Swaps in a nanobody against a bacterial deaminase-reductase domain protein

The target is a bacterial bifunctional deaminase-reductase C-terminal domain-containing protein from Candidatus Paceibacterota.

Target sequence: MVLSADGRTTKGDDPNIYTWTSQEDQDHFFSFIAQNNLIIMGRKTYFAAADKIRLSPERKRVVLTKNPELYIDLAVEGQLDFSSEQPAELVRRLTAEGYTTALLVGGGTVNWHFLQSGLINELLLTIEPQIFGAGQSLFAGPINSLKLELLEQKQLNDQGTMLMRYKVH

Starting nanobody, numbered sequentially along the chain: QVQLVETGGGLVQPGGSLRLSCTASGFTFSSYVMTWYRQAPGKQRELVAVIYKSGNYTNYTDSVRGRFTISRDNTKNMVYLQMNSLKPEDTAVYYCNVPQEDSWGQGTQVTVSS

In silico complex, binder last:
Amino acid sequence: MVLSADGRTTKGDDPNIYTWTSQEDQDHFFSFIAQNNLIIMGRKTYFAAADKIRLSPERKRVVLTKNPELYIDLAVEGQLDFSSEQPAELVRRLTAEGYTTALLVGGGTVNWHFLQSGLINELLLTIEPQIFGAGQSLFAGPINSLKLELLEQKQLNDQGTMLMRYKVH
Amino acid sequence: QVQLVETGGGLVQPGGSLRLSCTASGFTFSSYVMTWYRQAPGKQRELVAVIYKSGNYTNYTDSVRGRFTISRDNTKNMVYLQMNSLKPEDTAVYYCNVPQEDSWGQGTQVTVSS
């Protein structure tokens, strides 16, 4: 996930993350996507990124929505699935299909549901050196205090874009 | 607040043409995927066409492919559906939609009848 320095995933109400995210974050994100065969995302996140998404038979995307029936004609077998499953139910199904690892790419509501279900093992965060003051949160709900273990940190450019990887205990 | 207003519906004979328009306001139009859906009486809403933000990608349900063309004008905040070679089974209320925000217009009636 990519954040401003004040912890925002969007600049205010603007859904376009490509206007403020660094090229190094975008290059890292798409390289990481290419290394993963299962991606889970919310409906708003999917449609915000639709122009940048390339479907592949080697990678499945599951888009979470309350109304998957509206998107039947957009689905592509093995590549793009729309679902109303709760996190534990979805993980059980995908595990039965042979997936062992999933990349959760937001948004905040989906992230929050997976965190509350104990299904987030690691956080991979890019922090851009900007403050927005308003925008969406990484998790869109109340969270009890959690401690994280730092696994990796890396500066991605001279402007101070930072990559952080944390284990969730 | 997202607002969508469809126009251009009407009665047309089989084989005829109509052009639907959707005027969008209350959001940065060029940053959103736009769709047309339709709903015939007693049936579920079905996707008709989708157009991506720049207009460089479009797709259609099989039953309208080759007859309908979706387009957009990001300078006027408009999305269009050109419907050619209309058939009685195209009779429906047509809706403009912003899938990202789950926002719908009021719809415009298209009736194809001899």

All structures and changes in binding described here are computed predictions, not measurements.

1. What happens when the nanobody's CDR3 takes p.Glu101Leu and p.Asp102Gly? Computed binding goes down relative to the starting design, which remains the reference. Glu101 forms a salt bridge with target Lys44, while Asp102 only grazes target Arg43, Asn67 and Leu70. The mutant cannot be placed reliably on the target. Removing both acids beside basic target residues may be the cause, but the swaps cannot be judged separately.

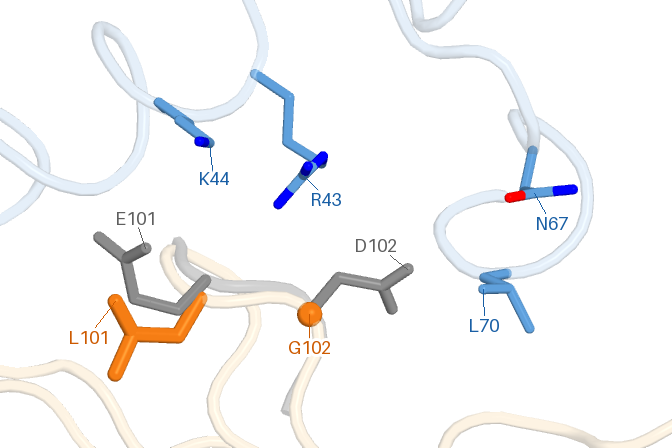
The p.Glu101Leu and p.Asp102Gly swaps near target Arg43, Lys44, Asn67 and Leu70, with old side chains in gray, new ones in orange and target residues in blue. Each close-up shows one of several predicted models, with close polar atoms joined by dashes; the text counts only contacts that most of the models share.

2. How does the nanobody fare with p.Tyr32Asp in CDR1 and p.Lys53Ser in CDR2? The predicted effect is strongly negative. In the reference, Tyr32 rests on target Pro15, and Lys53 lies against target Asp51 while hydrogen bonding to the target's Ala48 backbone. Both replacements are short and polar, which may leave too little packing surface, though no dependable pose emerges to show it.

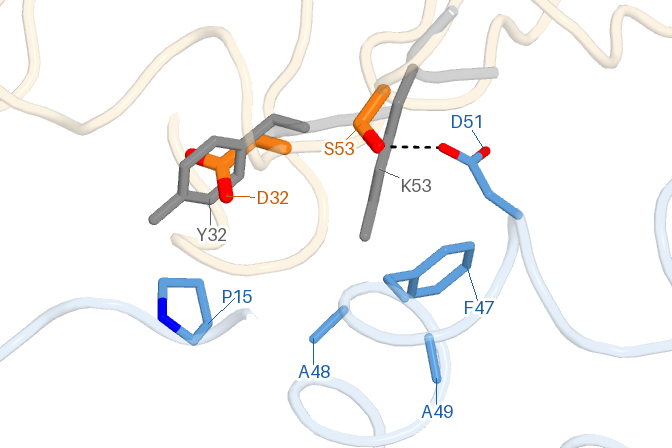
The p.Tyr32Asp and p.Lys53Ser swaps, with target Pro15, Ala48 and Asp51.

3. What does p.Lys53Ile do on its own? It is predicted to stabilize the complex, and this mutant becomes the reference. Ile53 trades lysine's hydrogen bond to target Ala48 for nonpolar packing on that residue, and its backbone hydrogen bonds to target Asp51. Nanobody Ser54 gains backbone and side-chain bonds to Asp51, and nanobody Ser31 bonds to target Asp14. Meanwhile, nanobody Tyr52 leaves Asp51 and nanobody Gln100 stops packing on Ala48. The compact, branched side chain seems to seat CDR2 better.

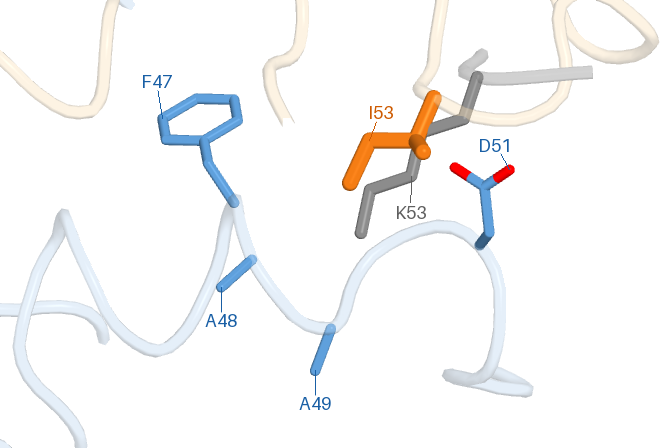
The p.Lys53Ile swap beside target Phe47, Ala48 and Asp51.

4. What follows from p.Val33Trp in CDR1? The mutant is far less likely to bind, by the model. Nanobody Val33 packs against target Phe47, in a helix at the heart of the interface. With tryptophan there, the model finds no convincing arrangement of the complex. The large indole ring probably does not fit a space that suits valine.

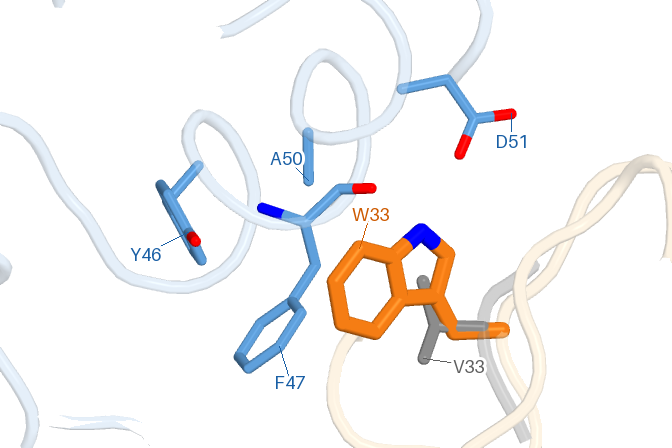
The p.Val33Trp swap, with target Tyr46, Phe47, Ala50 and Asp51.

5. How do p.Ile53Leu and p.Ser54Ala affect CDR2? Computed binding falls. Leu53 loses the packing on target Ala48 and only brushes target Asp51. Ala54, which has no hydroxyl, keeps neither serine's bonds to Asp51 nor any other lasting contact. The nanobody's Ser31 also lets go of target Asp14, and its Tyr57 of Asp51. A new bond from nanobody Tyr52 to target Tyr46 and renewed packing of nanobody Gln100 on Ala48 apparently do not compensate.

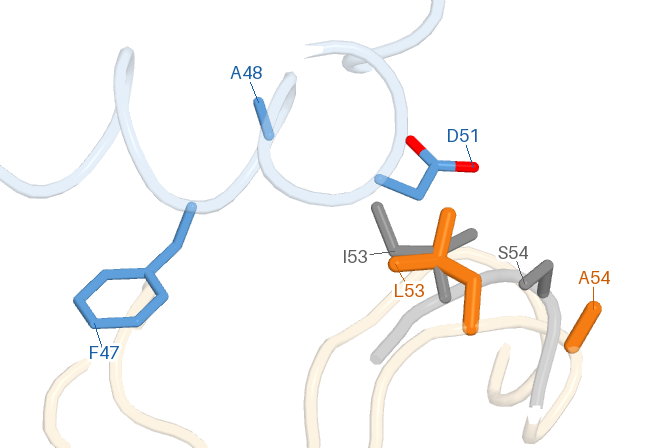
The p.Ile53Leu and p.Ser54Ala swaps near target Phe47, Ala48 and Asp51.

6. What about p.Tyr57Asn, further along CDR2? The swap is computed to be favorable and joins Ile53 in the reference. Tyr57 merely leans on target Asp51, whereas Asn57 hydrogen bonds to it. An amide that donates a hydrogen bond is plausibly a better partner for this carboxylate than an aromatic ring.

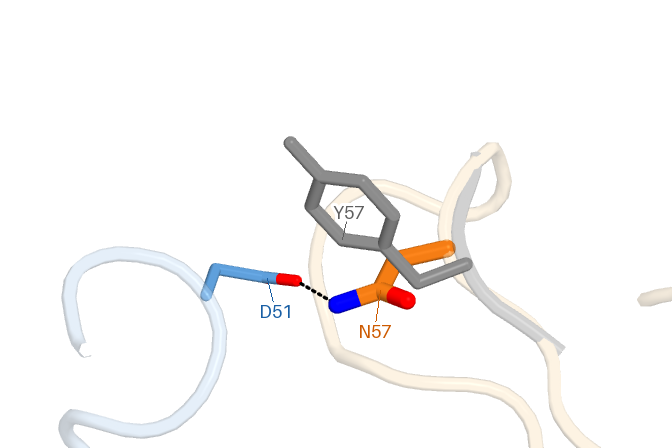
The p.Tyr57Asn swap next to target Asp51.

7. What is the effect of p.Tyr52Arg in the same loop? Computed binding drops sharply. Nanobody Tyr52 packs on target Phe47 and Ala50, but arginine keeps only Ala50, and it forms no salt bridge with nearby target Asp51. The nanobody also loses Ile53's packing on target Ala48 and Asn57's bond to Asp51, suggesting that tyrosine helps position the whole loop.

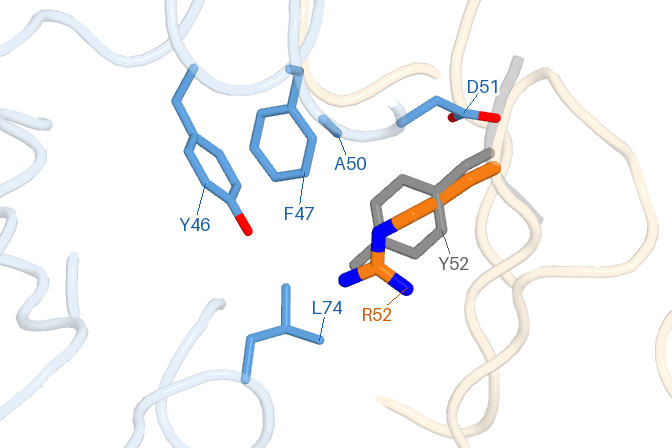
The p.Tyr52Arg swap among target Phe47, Ala50 and Asp51.

8. Where does p.Tyr52Phe lead when paired with the reversal p.Ile53Lys? The pair is predicted to destabilize the complex. Phe52 shifts from target Phe47 toward Asp51 while staying on Ala50. Lys53 regains its bond to the target's Ala48 backbone and keeps contact with Asp51, and nanobody Gln100 packs on target Lys44 and Ala48. However, nanobody Ser31 and Ser54 lose the hydrogen bonds that arrived with isoleucine. The reversal could explain the decline, so the worth of tyrosine's hydroxyl remains unclear.

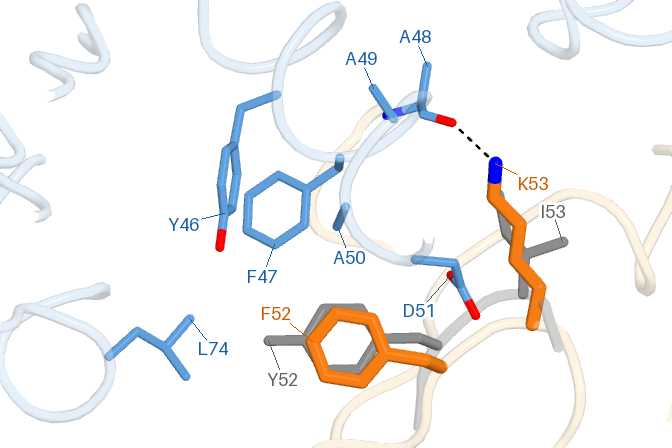
The p.Tyr52Phe and p.Ile53Lys swaps, with target Phe47, Ala48, Ala50 and Asp51.

9. How does a larger ring behave, in p.Tyr52Trp? Its predicted effect is negative. Trp52 lies against target Ala50 and Asp51 instead of Phe47 and Ala50, and nanobody Asn57 no longer bonds to Asp51. Aromatic character alone seems insufficient: the ring apparently needs the right shape to meet Phe47 without disturbing its neighbors.

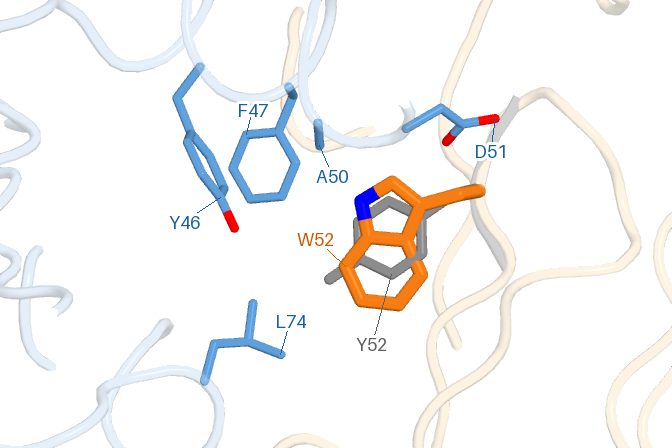
The p.Tyr52Trp swap beside target Phe47, Ala50 and Asp51.

10. Does p.Ser54Ile change anything? Computed binding stays about level, and the reference keeps serine. Ile54 retains the backbone hydrogen bond to target Asp51 and replaces the hydroxyl's bond with packing on the same residue. This suggests that the backbone matters more than the side chain at this CDR2 position.

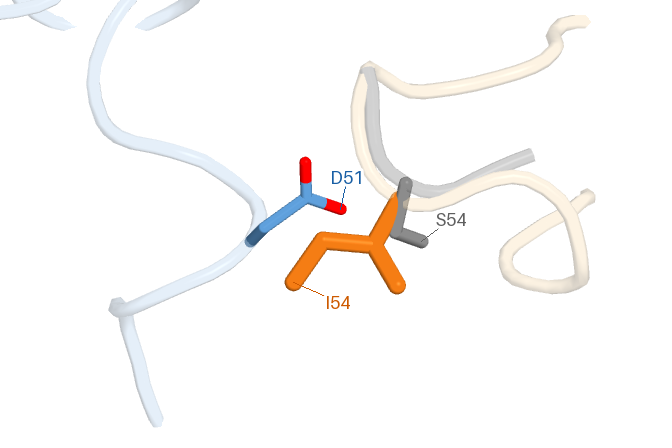
The p.Ser54Ile swap next to target Asp51.

11. What comes of p.Tyr52Lys? It is computed to be unfavorable. Lys52 touches target Ala50 and Asp51 but gives up Phe47 and makes no salt bridge. As with arginine, nanobody Ile53 comes off target Ala48 and nanobody Asn57 loses its bond to Asp51. A flexible, charged chain seems a poor substitute for the ring, though the contacts do not explain why arginine costs more.

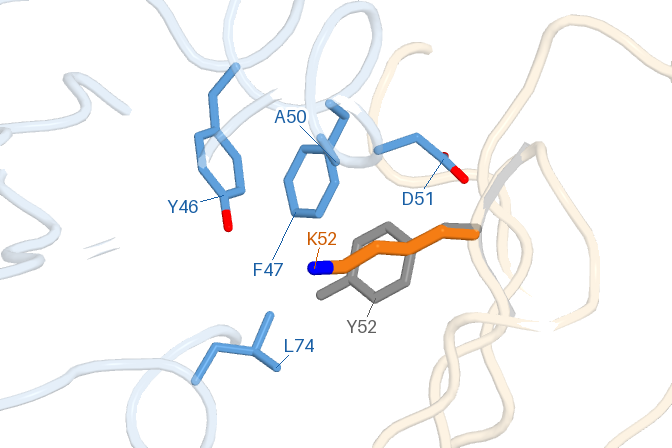
The p.Tyr52Lys swap among target Phe47, Ala50 and Asp51.

12. What if p.Val50Phe in CDR2 is combined with p.Glu101Tyr in CDR3? The model makes binding much less likely and settles on no trustworthy pose. In the reference, Val50 sits just within reach of target Leu74, and Glu101 pairs with target Lys44. Both swaps add bulky rings that might crowd the interface, and one also removes a charge. Neither can be singled out.

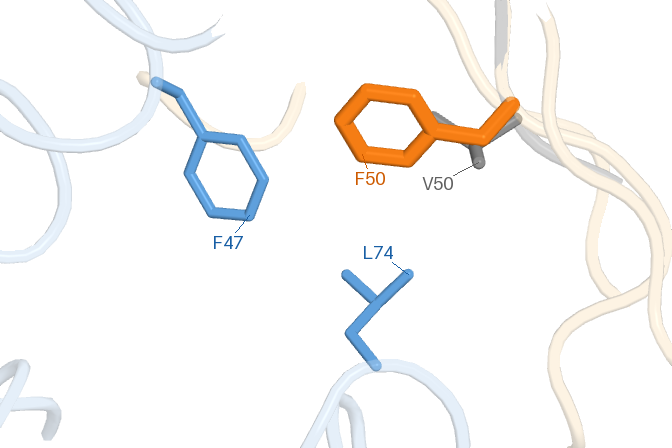
The p.Val50Phe swap near target Phe47 and Leu74.

13. How does p.Tyr52Lys fare together with p.Ser31Pro in CDR1? Computed binding goes down steeply. Pro31 still packs on target Pro15 but, lacking a donor, cannot keep serine's hydrogen bond to target Asp14. Lys52 again leaves target Phe47, and the nanobody's Ile53 packing and Asn57 bond go with it. Lysine's new bond to the target's Ala50 backbone and nanobody Gln100's packing on target Lys44 and Ala48 bring no rescue. The fall exceeds that with lysine alone, so proline probably adds its own cost.

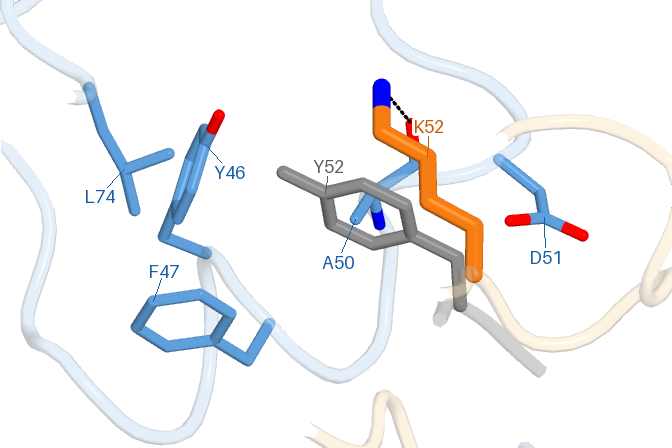
The p.Tyr52Lys swap, with target Phe47, Ala50 and Asp51.

14. What do p.Ile53Leu in CDR2 and p.Pro99Val in CDR3 do together? They are predicted to destabilize the complex greatly. Val99 keeps proline's backbone bond to target Arg43 and its packing on Phe47, and also reaches target Tyr71, while nanobody Gln100 gains packing on target Lys44. Leu53 retains its backbone bond to target Asp51 but again misses Ala48, and nanobody Ser54 loses its side-chain bond to Asp51. These changes hardly explain so large a drop; losing proline's rigidity may contribute.

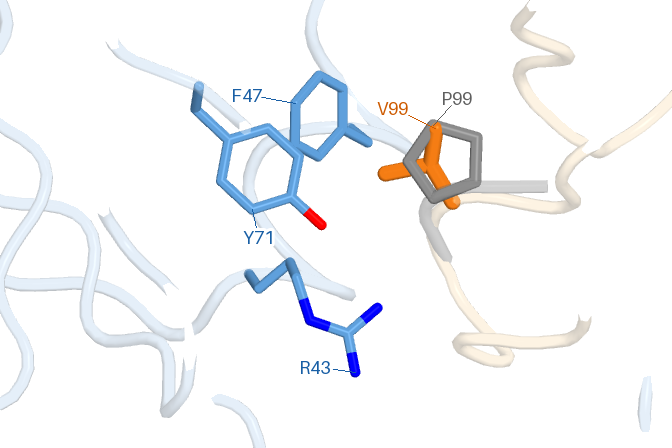
The p.Pro99Val swap beside target Arg43, Phe47 and Tyr71.

15. What happens with an acid in CDR2, through p.Ser54Asp? The predicted effect is roughly neutral, and the swap is not kept. Asp54 brings a like charge close to target Asp51, and both serine's side-chain bond and nanobody Asn57's bond to that residue disappear. The contacts do not show why this costs so little, but the backbone bond from position 54 survives, as it does with isoleucine.

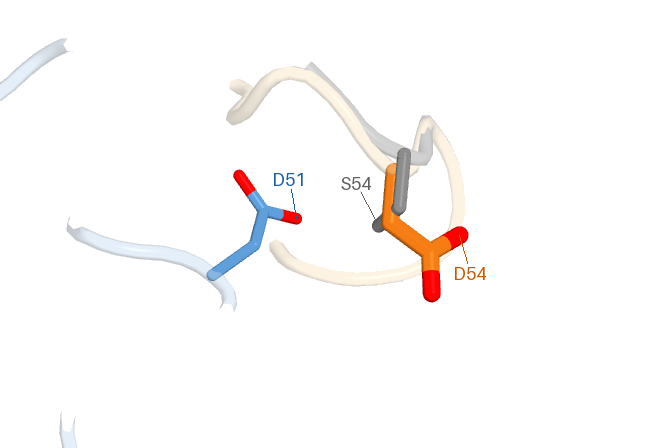
The p.Ser54Asp swap next to target Asp51.

16. How does CDR3 respond to p.Glu101Ile and p.Asp102Glu? Computed binding goes up, and both swaps enter the reference. Ile101 gives up the salt bridge with target Lys44 and only skims target Arg43. Where Asp102 hardly meets the target, Glu102 packs on its Arg43 and Asn67, forms a salt bridge with Arg43, and hydrogen bonds to its Thr65, Asn67 and Tyr71. The extra methylene appears to carry the carboxylate into this polar site, although the swaps are not separated here.

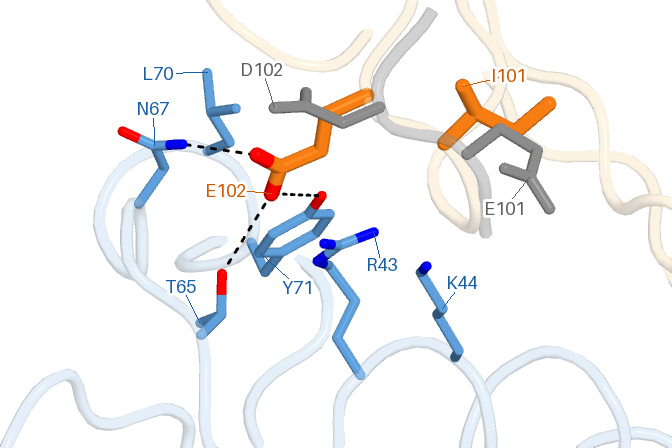
The p.Glu101Ile and p.Asp102Glu swaps, with target Arg43, Lys44, Thr65, Asn67 and Tyr71.

17. What results from p.Ile53Pro with the reversal p.Glu102Asp? The combination is computed to be highly unfavorable. Pro53, which has no backbone NH, loses both the bond to target Asp51 and the packing on target Ala48. The shorter Asp102 retreats to faint contact with target Arg43 and Asn67, without glutamate's salt bridge or hydrogen bonds. Both loops lose their hold, so the cost cannot be divided between them.

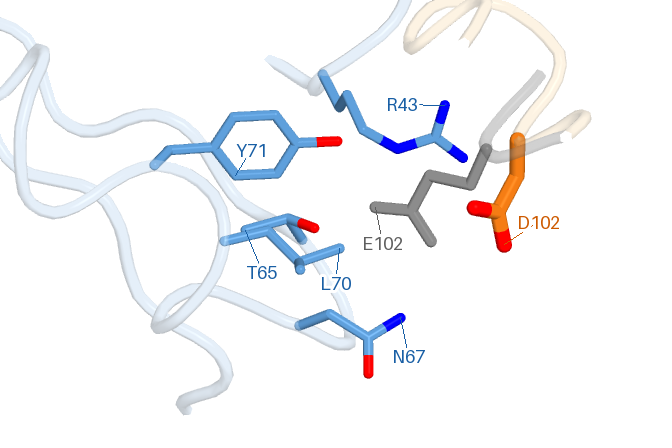
The p.Glu102Asp swap near target Arg43, Thr65, Asn67 and Tyr71.

18. What does p.Tyr32Met do in CDR1? The mutant is about as likely to bind as the reference, by the model, and tyrosine stays. Tyr32 rests on target Pro15, whereas Met32 makes no persistent contact with the target. That packing therefore seems to contribute little.

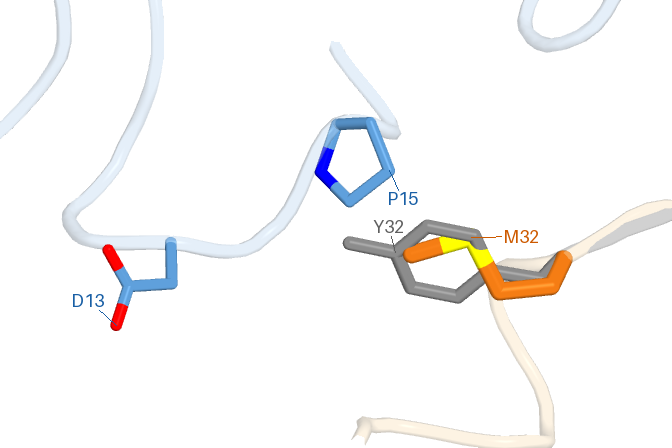
The p.Tyr32Met swap, with target Asp13 and Pro15.

The best design overall is mutant 16, carrying p.Lys53Ile, p.Tyr57Asn, p.Glu101Ile and p.Asp102Glu. Its computed binding is far above that of the starting nanobody, and its predicted interface is moderately confident.

Final nanobody sequence: QVQLVETGGGLVQPGGSLRLSCTASGFTFSSYVMTWYRQAPGKQRELVAVIYISGNNTNYTDSVRGRFTISRDNTKNMVYLQMNSLKPEDTAVYYCNVPQIESWGQGTQVTVSS

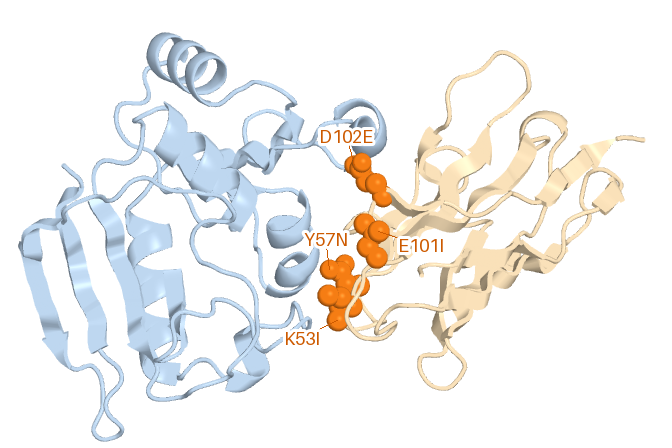
The whole final complex, with the target in pale blue, the nanobody in pale orange and the side chains that differ from the start as orange spheres.

What does this target want from a binder? The predictions favor close-fitting nonpolar cover for the target's Phe47, Ala48 and Ala50, supplied by a small Val33, the ring of Tyr52 and a branched Ile53. For target Asp51, they favor backbone bonds from nanobody positions 53 and 54 and an amide at 57, while the side chain at 54 can vary. At the site formed by target Arg43, Thr65, Asn67 and Tyr71, they favor the reach of a glutamate at 102. Accompanied by Ile101, this makes the salt bridge to target Lys44 dispensable.

The favored design also keeps Ser31 bonded to target Asp14, and the backbones of Pro99 and Gln100 bonded to target Arg43. Its framework residues Tyr37, Leu47 and Trp104 cover target Leu70, Asp73 and Leu74, and its Glu46 lies near the like charge of Asp73, though none of these framework positions is tested.

The predictions argue against tryptophan at nanobody position 33 and against arginine, lysine or tryptophan at 52. On the weaker evidence of paired swaps, they also disfavor proline at 31, leucine or proline at 53, valine at 99, added rings at 50 and 101, and shortening Glu102.